Interviewer: How does a helical minibinder hold a surface where greasy side chains sit beside exposed backbone and charged loop residues? That is the problem posed by our target, a bacterial HPr domain-containing protein.

Its sequence is: MNKINIKFNDVTDVSKFVHILSKYDADFNLYCGSYCVDAKSLLGIMTMDLRNSMWMTGNCEPNEASQIIRELGDVVAA

The 88-residue starting binder is: DELLEEFEEVWPEFAKYVSPKSQKKFLRKVKYFLKHSSEDLIERLLNLMIQLMQMQVKAEKNGEPPMMTSEELAQFLIELIEAYLKQQ

The predicted pose of the binder on its target:
């Protein structure tokens, strides 16, 4: 999947993000600068500076990527 | 200073749902963290802990199922503090 820009506004956004991604078998990585964490790891994500913009990559098919983007909603930034 | 005041406001409400042993363990970790961490890390982690505790208290008051039990959240917060300390 192409890079998806992510911006969290609060911890509720992180919780929903992990829940949504956990429904899929694909692997996802969340990046902030040079840091990379498993996008399904709540603890890992919360060690990053959530004030920063981030991006996600994954090994899912284009159809799944489109569905994931729709489910993620407001955390997907332009 | 404002984050510490917010922490002191939310902690007593959250603590109602946490065992005395876990309360003591958590507060000891917070105290250590506040004494040994940079101001930036303190701001980041306090803000995060406050939001998580507020979420948990809201779920407990409304009788809604939370993301995890309050005891589990206390342990998660301890692990989060430890992870932040390793960043230094």
């Amino acid at each position: 999947m192409n890079k998806i820009n992510i911006k969290f506004n609060d911890v509720t956004d992180v919780s929903k993000f992990v829940h949504i991604l956990s429904k899929y078998d694909a692997d996802f990585n969340l990046y902030c600068g040079s840091y990379c964490v498993d996008a399904k790891s709540l603890l890992g994500i919360m060690t990053m500076d959530l004030r920063n913009s981030m991006w996600m990559t994954g090994n899912c098919e284009p159809n799944e990527a489109s569905q994931i983007i729709r489910e993620l909603g407001d955390v997907v930034a332009a | 200073d404002e984050l510490l005041e917010e922490f002191e406001e939310v902690w007593p409400e959250f603590a109602k749902y946490v065992s005395p042993k876990s309360q003591k363990k958590f507060l000891r970790k917070v105290k250590y963290f506040l004494k040994h961490s940079s101001e930036d890390l303190i701001e980041r982690l306090l803000n995060l802990m406050i939001q998580l505790m507020q979420m948990q208290v809201k779920a407990e008051k409304n009788g809604e199922p939370p993301m995890m039990t309050s005891e589990e959240l206390a342990q998660f917060l301890i692990e989060l503090i430890e992870a932040y300390l390793k960043q230094q």

Designer: All structures and outcomes here are computed predictions, not measurements. At the start, binder Leu48, Leu52, Met67, Phe76 and Leu80 cover a patch formed by target Val11, Leu42, Leu43 and Met46. Binder Arg44, Gln51, Tyr84 and Gln87 hydrogen-bond to the target's backbone, and binder Asp40 forms a salt bridge with target Arg51.

Interviewer: Does mutating the binder with R44E+L48A+M67L+Q87L cost us any binding?

Designer: Yes, a large loss is predicted. Binder Arg44 and Gln87 give up side chains that bond to the backbone of target Thr47, while Leu48 and Met67 change over the hydrophobic patch. No reliable pose emerges, and the four effects cannot be separated.

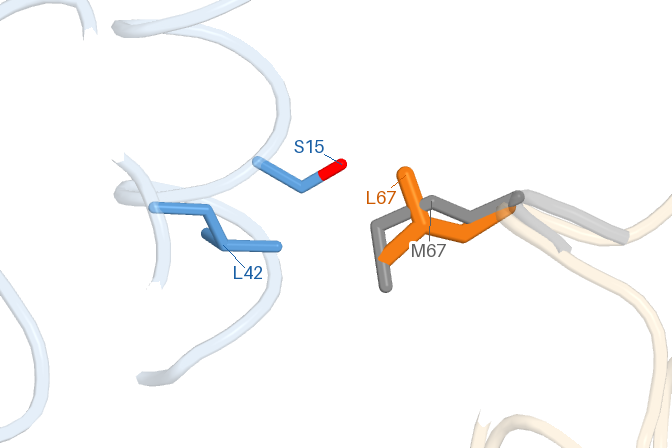
M67L is overlaid on the earlier pose near target Ser15 and Leu42, with the old side chain gray, the new one orange and target residues blue. In every panel, a dashed line is a polar contact in that particular model; some don't hold up in repeat predictions, and the text doesn't count them.

Interviewer: Were the binder to carry L48I alone, how would it fare?

Designer: Likely better than the start, so it becomes the current lead. In helix 3, leucine touches target Val11 and Met46, whereas isoleucine touches target Val11 and Leu50. Branching closer to the backbone may suit this hydrophobic corner.

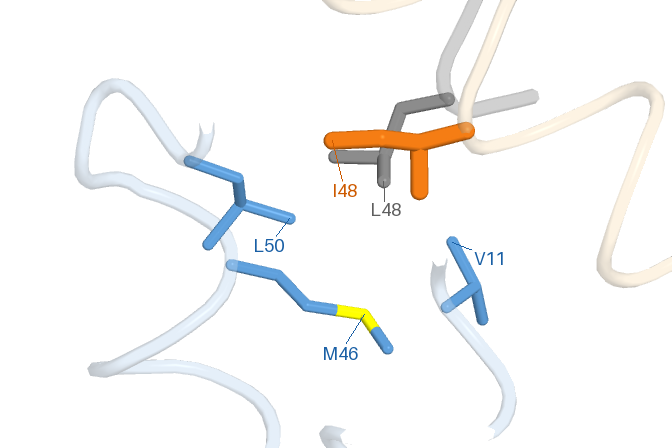
L48I is shown with target Val11, Met46 and Leu50.

Interviewer: Does R44H+L52F+M68L+E79Q weaken or strengthen the grip?

Designer: It greatly weakens the predicted grip, leaving no dependable pose. Binder Met68 and Glu79 only graze the target in the current lead. I therefore suspect the loss of Arg44's reach, or extra bulk where Leu52 meets target Val11 and Met46.

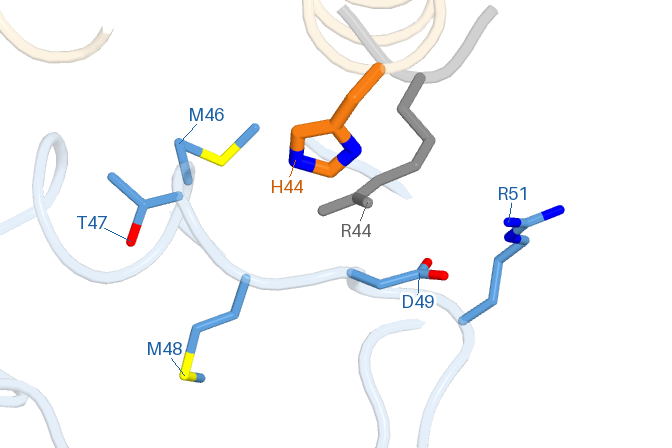
R44H is shown with target Met46, Thr47, Asp49 and Arg51.

Interviewer: For E60M+L85A, which way does binding move?

Designer: Upward in the prediction, and both mutations are kept. Neither binder position, 60 in helix 3 or 85 in helix 4, steadily touches the target before or after, so contacts do not explain the gain.

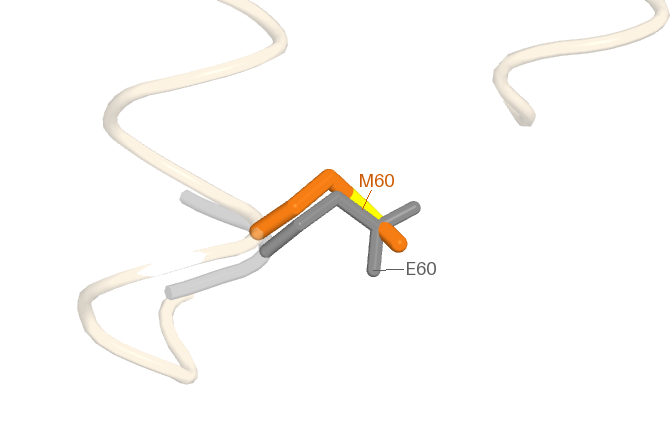
E60M is shown with no target residue close enough to draw.

Interviewer: Does P20K+H36N+N47D+Q87L push affinity up or down?

Designer: Up, as modelled, and all four join the current lead. Binder positions 20, 36 and 47 make no lasting target contact either way. Gln87 loses its bond to the backbone of target Thr47, and leucine merely brushes that residue and target Tyr35. The bond appears dispensable here, but the source of the gain is unclear.

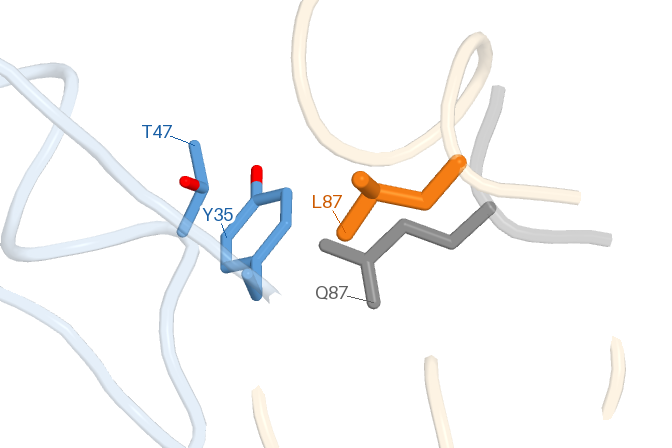
Q87L is shown with target Tyr35 and Thr47.

Interviewer: Is there a binding cost to Y84H+L87Q?

Designer: Yes, a heavy predicted cost, with no trustworthy pose. Binder Tyr84, in helix 4, bonds to the backbone of target Met46 and rests against it and target Thr47. Earlier leads tolerate Gln87, so I suspect histidine is too short to replace tyrosine, though that mutation is not isolated.

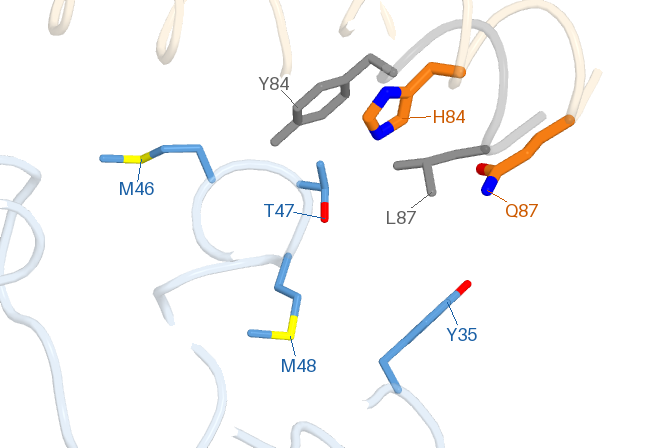
Y84H+L87Q is shown with target Tyr35, Met46, Thr47 and Met48.

Interviewer: How would a candidate with L52M+L80I fare against the current lead?

Designer: Likely worse. Binder position 52 still meets target Val11 and Met46, and position 80 still meets target Leu43 and Met46. The unchanged partners offer no explanation, although leucine's shape may fit better at one or both sites.

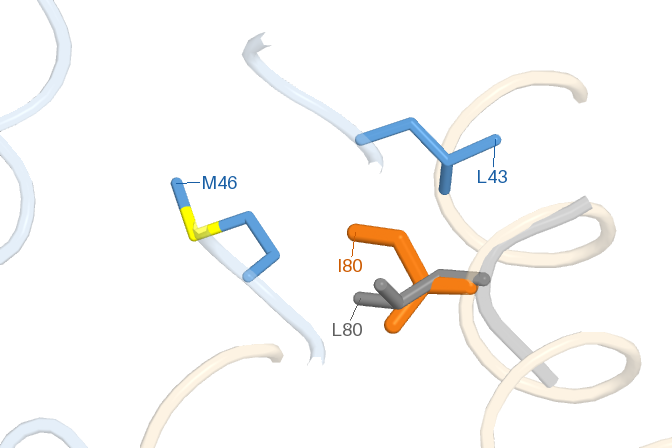
L80I is shown with target Leu43 and Met46.

Interviewer: Does F7N+A83Q loosen or tighten the grip?

Designer: It tightens the predicted grip, and both are carried forward. Binder Ala83 scarcely reaches target Thr47, while the longer glutamine lies against target Leu43. Binder Leu87 also settles onto target Thr47. Better packing along helix 4 is a plausible cause, but position 7 may contribute despite having no steady target contact.

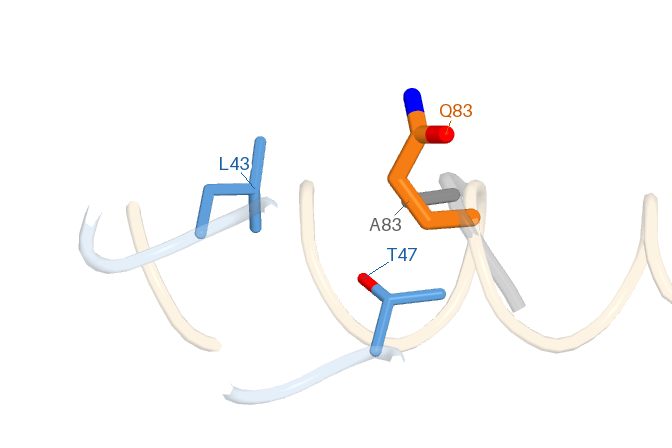
A83Q is shown with target Leu43 and Thr47.

Interviewer: In which direction does R44Y+Q51N+L52A+L87A take binding?

Designer: Steeply downward in the prediction, without a credible pose. Binder Arg44 is replaced, and shortening Gln51 may break its bond to the backbone of target Val11. The alanines remove bulk that covers target Val11, Met46 and Thr47. Any of these could matter.

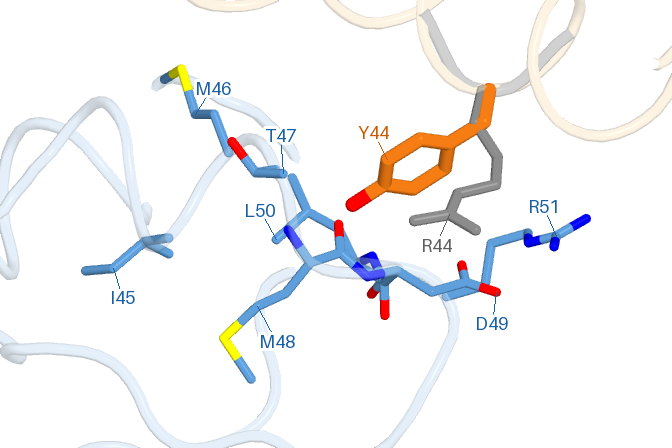
R44Y is overlaid on the earlier pose beside target residues Ile45 through Arg51.

Interviewer: Would you expect L3I+L52F to raise or lower affinity?

Designer: Lower, by the computation. Binder position 3 stays off the interface. Phe52 adds target Leu42 to leucine's partners, and binder Gln83 gains target Thr47. However, binder Ile48, Phe76 and Leu87 lose their packing against target Leu50, Met46 and Thr47, respectively. The ring may make room for itself at its neighbours' expense.

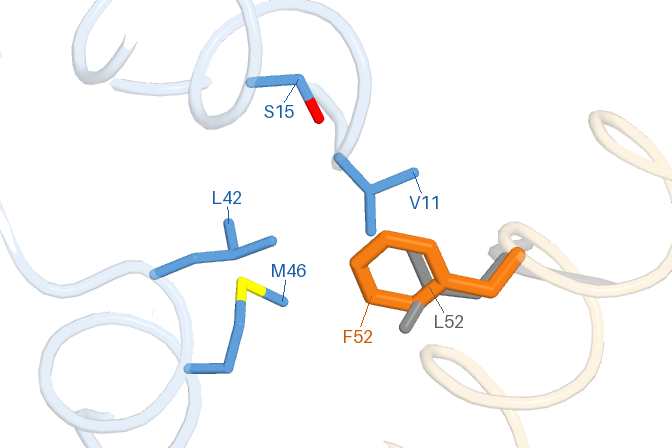
L52F is shown with target Val11, Ser15, Leu42 and Met46.

Interviewer: Do we give up any binding with R44M alone?

Designer: Yes, the predicted loss is large, and the pose becomes uncertain. Binder Arg44 bonds to the backbone of target Thr47 and lies along target Asp49 and Arg51. Methionine is also long and flexible but cannot donate that bond, which suggests that arginine's polar tip matters.

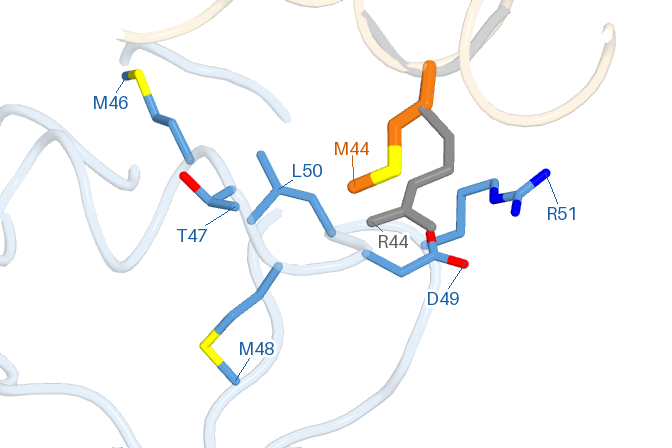
R44M is overlaid on the earlier pose beside target residues Met46 through Arg51.

Interviewer: And how would the binder fare with R44E?

Designer: Likely far worse, with no settled pose. Binder Arg44 sits near the like charge of target Arg51, so reversing it looks attractive on paper. But glutamate cannot donate the backbone hydrogen bond either, and target Asp49 may repel it.

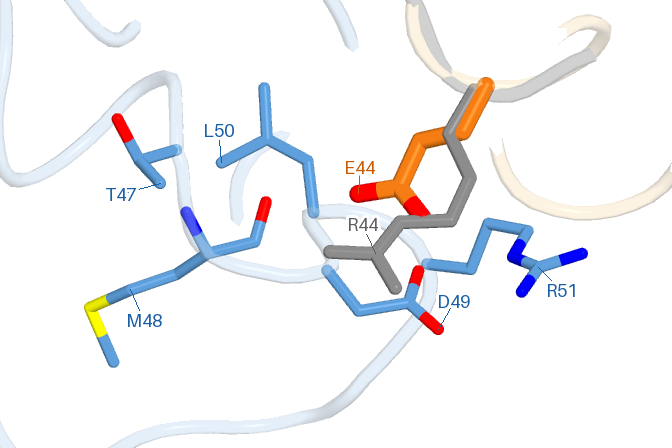
R44E is overlaid on the earlier pose near target Thr47, Asp49 and Arg51.

Interviewer: Does F76I+Y84Q strengthen or weaken the hold?

Designer: It sharply weakens the modelled hold, and no convincing pose remains. Binder Phe76 spans target Leu42, Leu43 and Met46, while Tyr84 combines a backbone bond with packing against target Thr47. Removing both rings probably strips helix 4 of broad contact surface, though their shares are unknown.

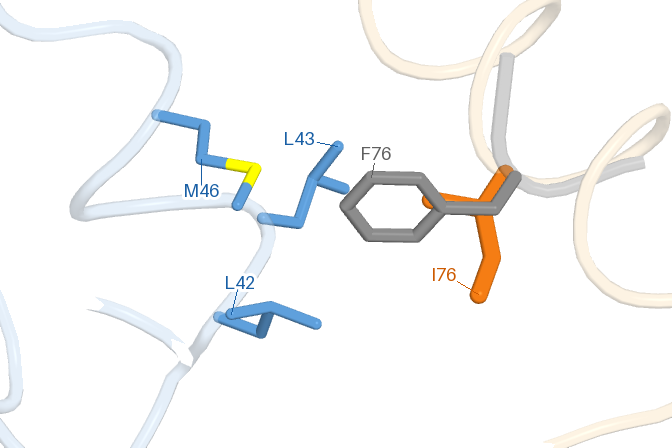
F76I is overlaid on the earlier pose near target Leu42, Leu43 and Met46.

Interviewer: What is the direction of any change with L87F?

Designer: Far downward in predicted binding. Phenylalanine still meets target Thr47, but binder Leu52 loses target Met46, and binder Gln83 shifts from target Leu43 to Thr47. I infer that a ring at this edge disturbs how the rest of the binder sits.

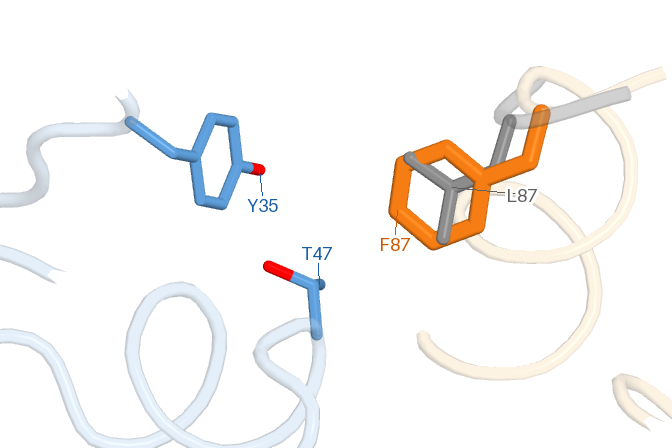
L87F is shown with target Tyr35 and Thr47.

Interviewer: Does D40Y+L87I send affinity up or down?

Designer: Far down, as predicted. Binder position 40 trades its salt bridge with target Arg51 for a hydrogen bond to target Asp49, and binder Arg44 also parts from target Arg51. Ile87 only skims target Thr47. Lost charge pairing, looser packing or both could be responsible.

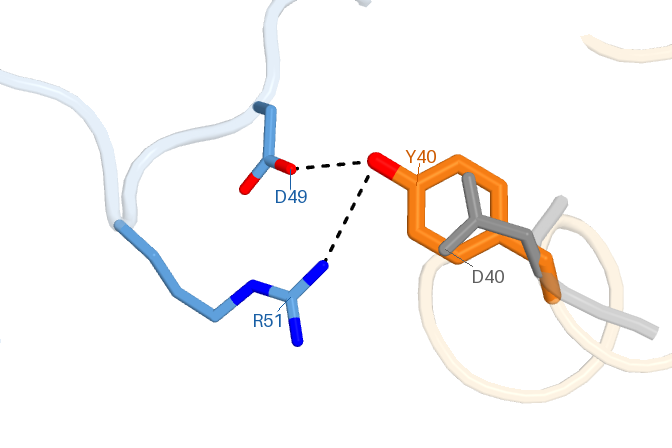
D40Y is shown with target Asp49 and Arg51.

Interviewer: Does R44E+L80R cost us anything?

Designer: Yes, a great deal of predicted binding, with no reliable pose. R44E is already damaging alone. Replacing binder Leu80 would also put a charge against hydrophobic target Leu43 and Met46, but any added penalty cannot be distinguished.

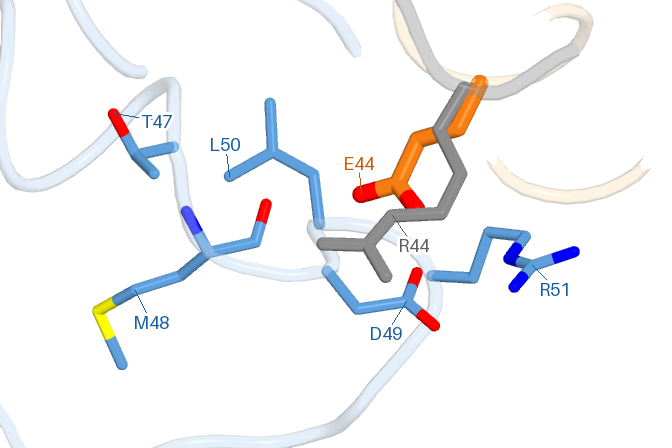
R44E is overlaid on the earlier pose beside target residues Thr47 through Arg51.

Interviewer: Were the binder to carry R44A+E79R, how would it compare?

Designer: Likely far worse, and its placement is unresolved. Alanine offers neither the backbone bond nor the reach of binder Arg44, which fits the other losses at that position. Binder Glu79 rests against target Leu43 in the current lead, so its replacement may also contribute.

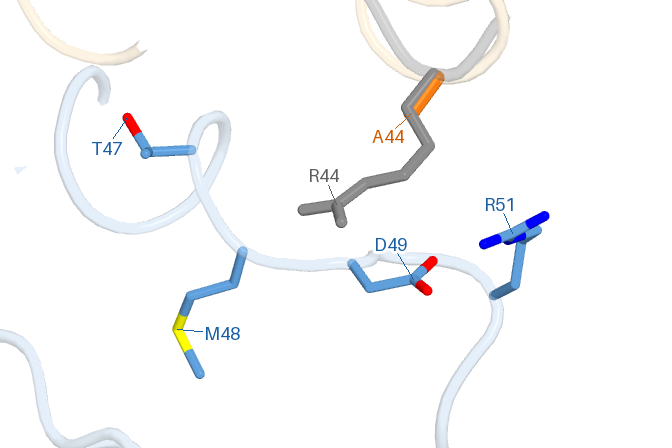
R44A is overlaid on the earlier pose near target Thr47, Met48, Asp49 and Arg51.

Interviewer: Which candidate is best overall?

Designer: The one carrying F7N+P20K+H36N+N47D+L48I+E60M+A83Q+L85A+Q87L. It is predicted to bind far better than the start, with a confidently modelled interface.

Its sequence is: DELLEENEEVWPEFAKYVSKKSQKKFLRKVKYFLKNSSEDLIERLLDIMIQLMQMQVKAMKNGEPPMMTSEELAQFLIELIEQYAKLQ

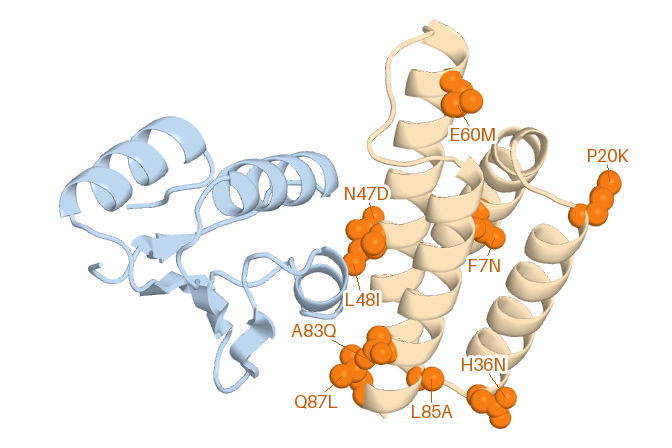
The whole final complex is shown with the target pale blue, the binder pale orange and side chains that differ from the start as orange spheres.

Interviewer: So what does this target want from a binder?

Designer: The predictions favor a closely fitted hydrophobic centre. In the best candidate, binder Ile48 lies against target Met46 and Leu50, and binder Leu52 against target Val11 and Met46. Binder Met67, Phe76 and Leu80 together cover target Leu42, Leu43 and Met46. At the rim, binder Glu79 and Gln83 flank target Leu43, and binder Leu87 meets target Thr47.

They also favor polar groups that reach the target's backbone, from binder Arg44, Gln51 and Tyr84, and an acid at binder position 40 facing target Arg51. The case for Arg44 is the clearest, because the others change only in combination. To follow the predictions, avoid replacing that arginine merely because a like charge is nearby, and avoid phenylalanine at binder position 87 and probably 52. Be wary, too, of shrinking or charging the side chains that cover the hydrophobic patch.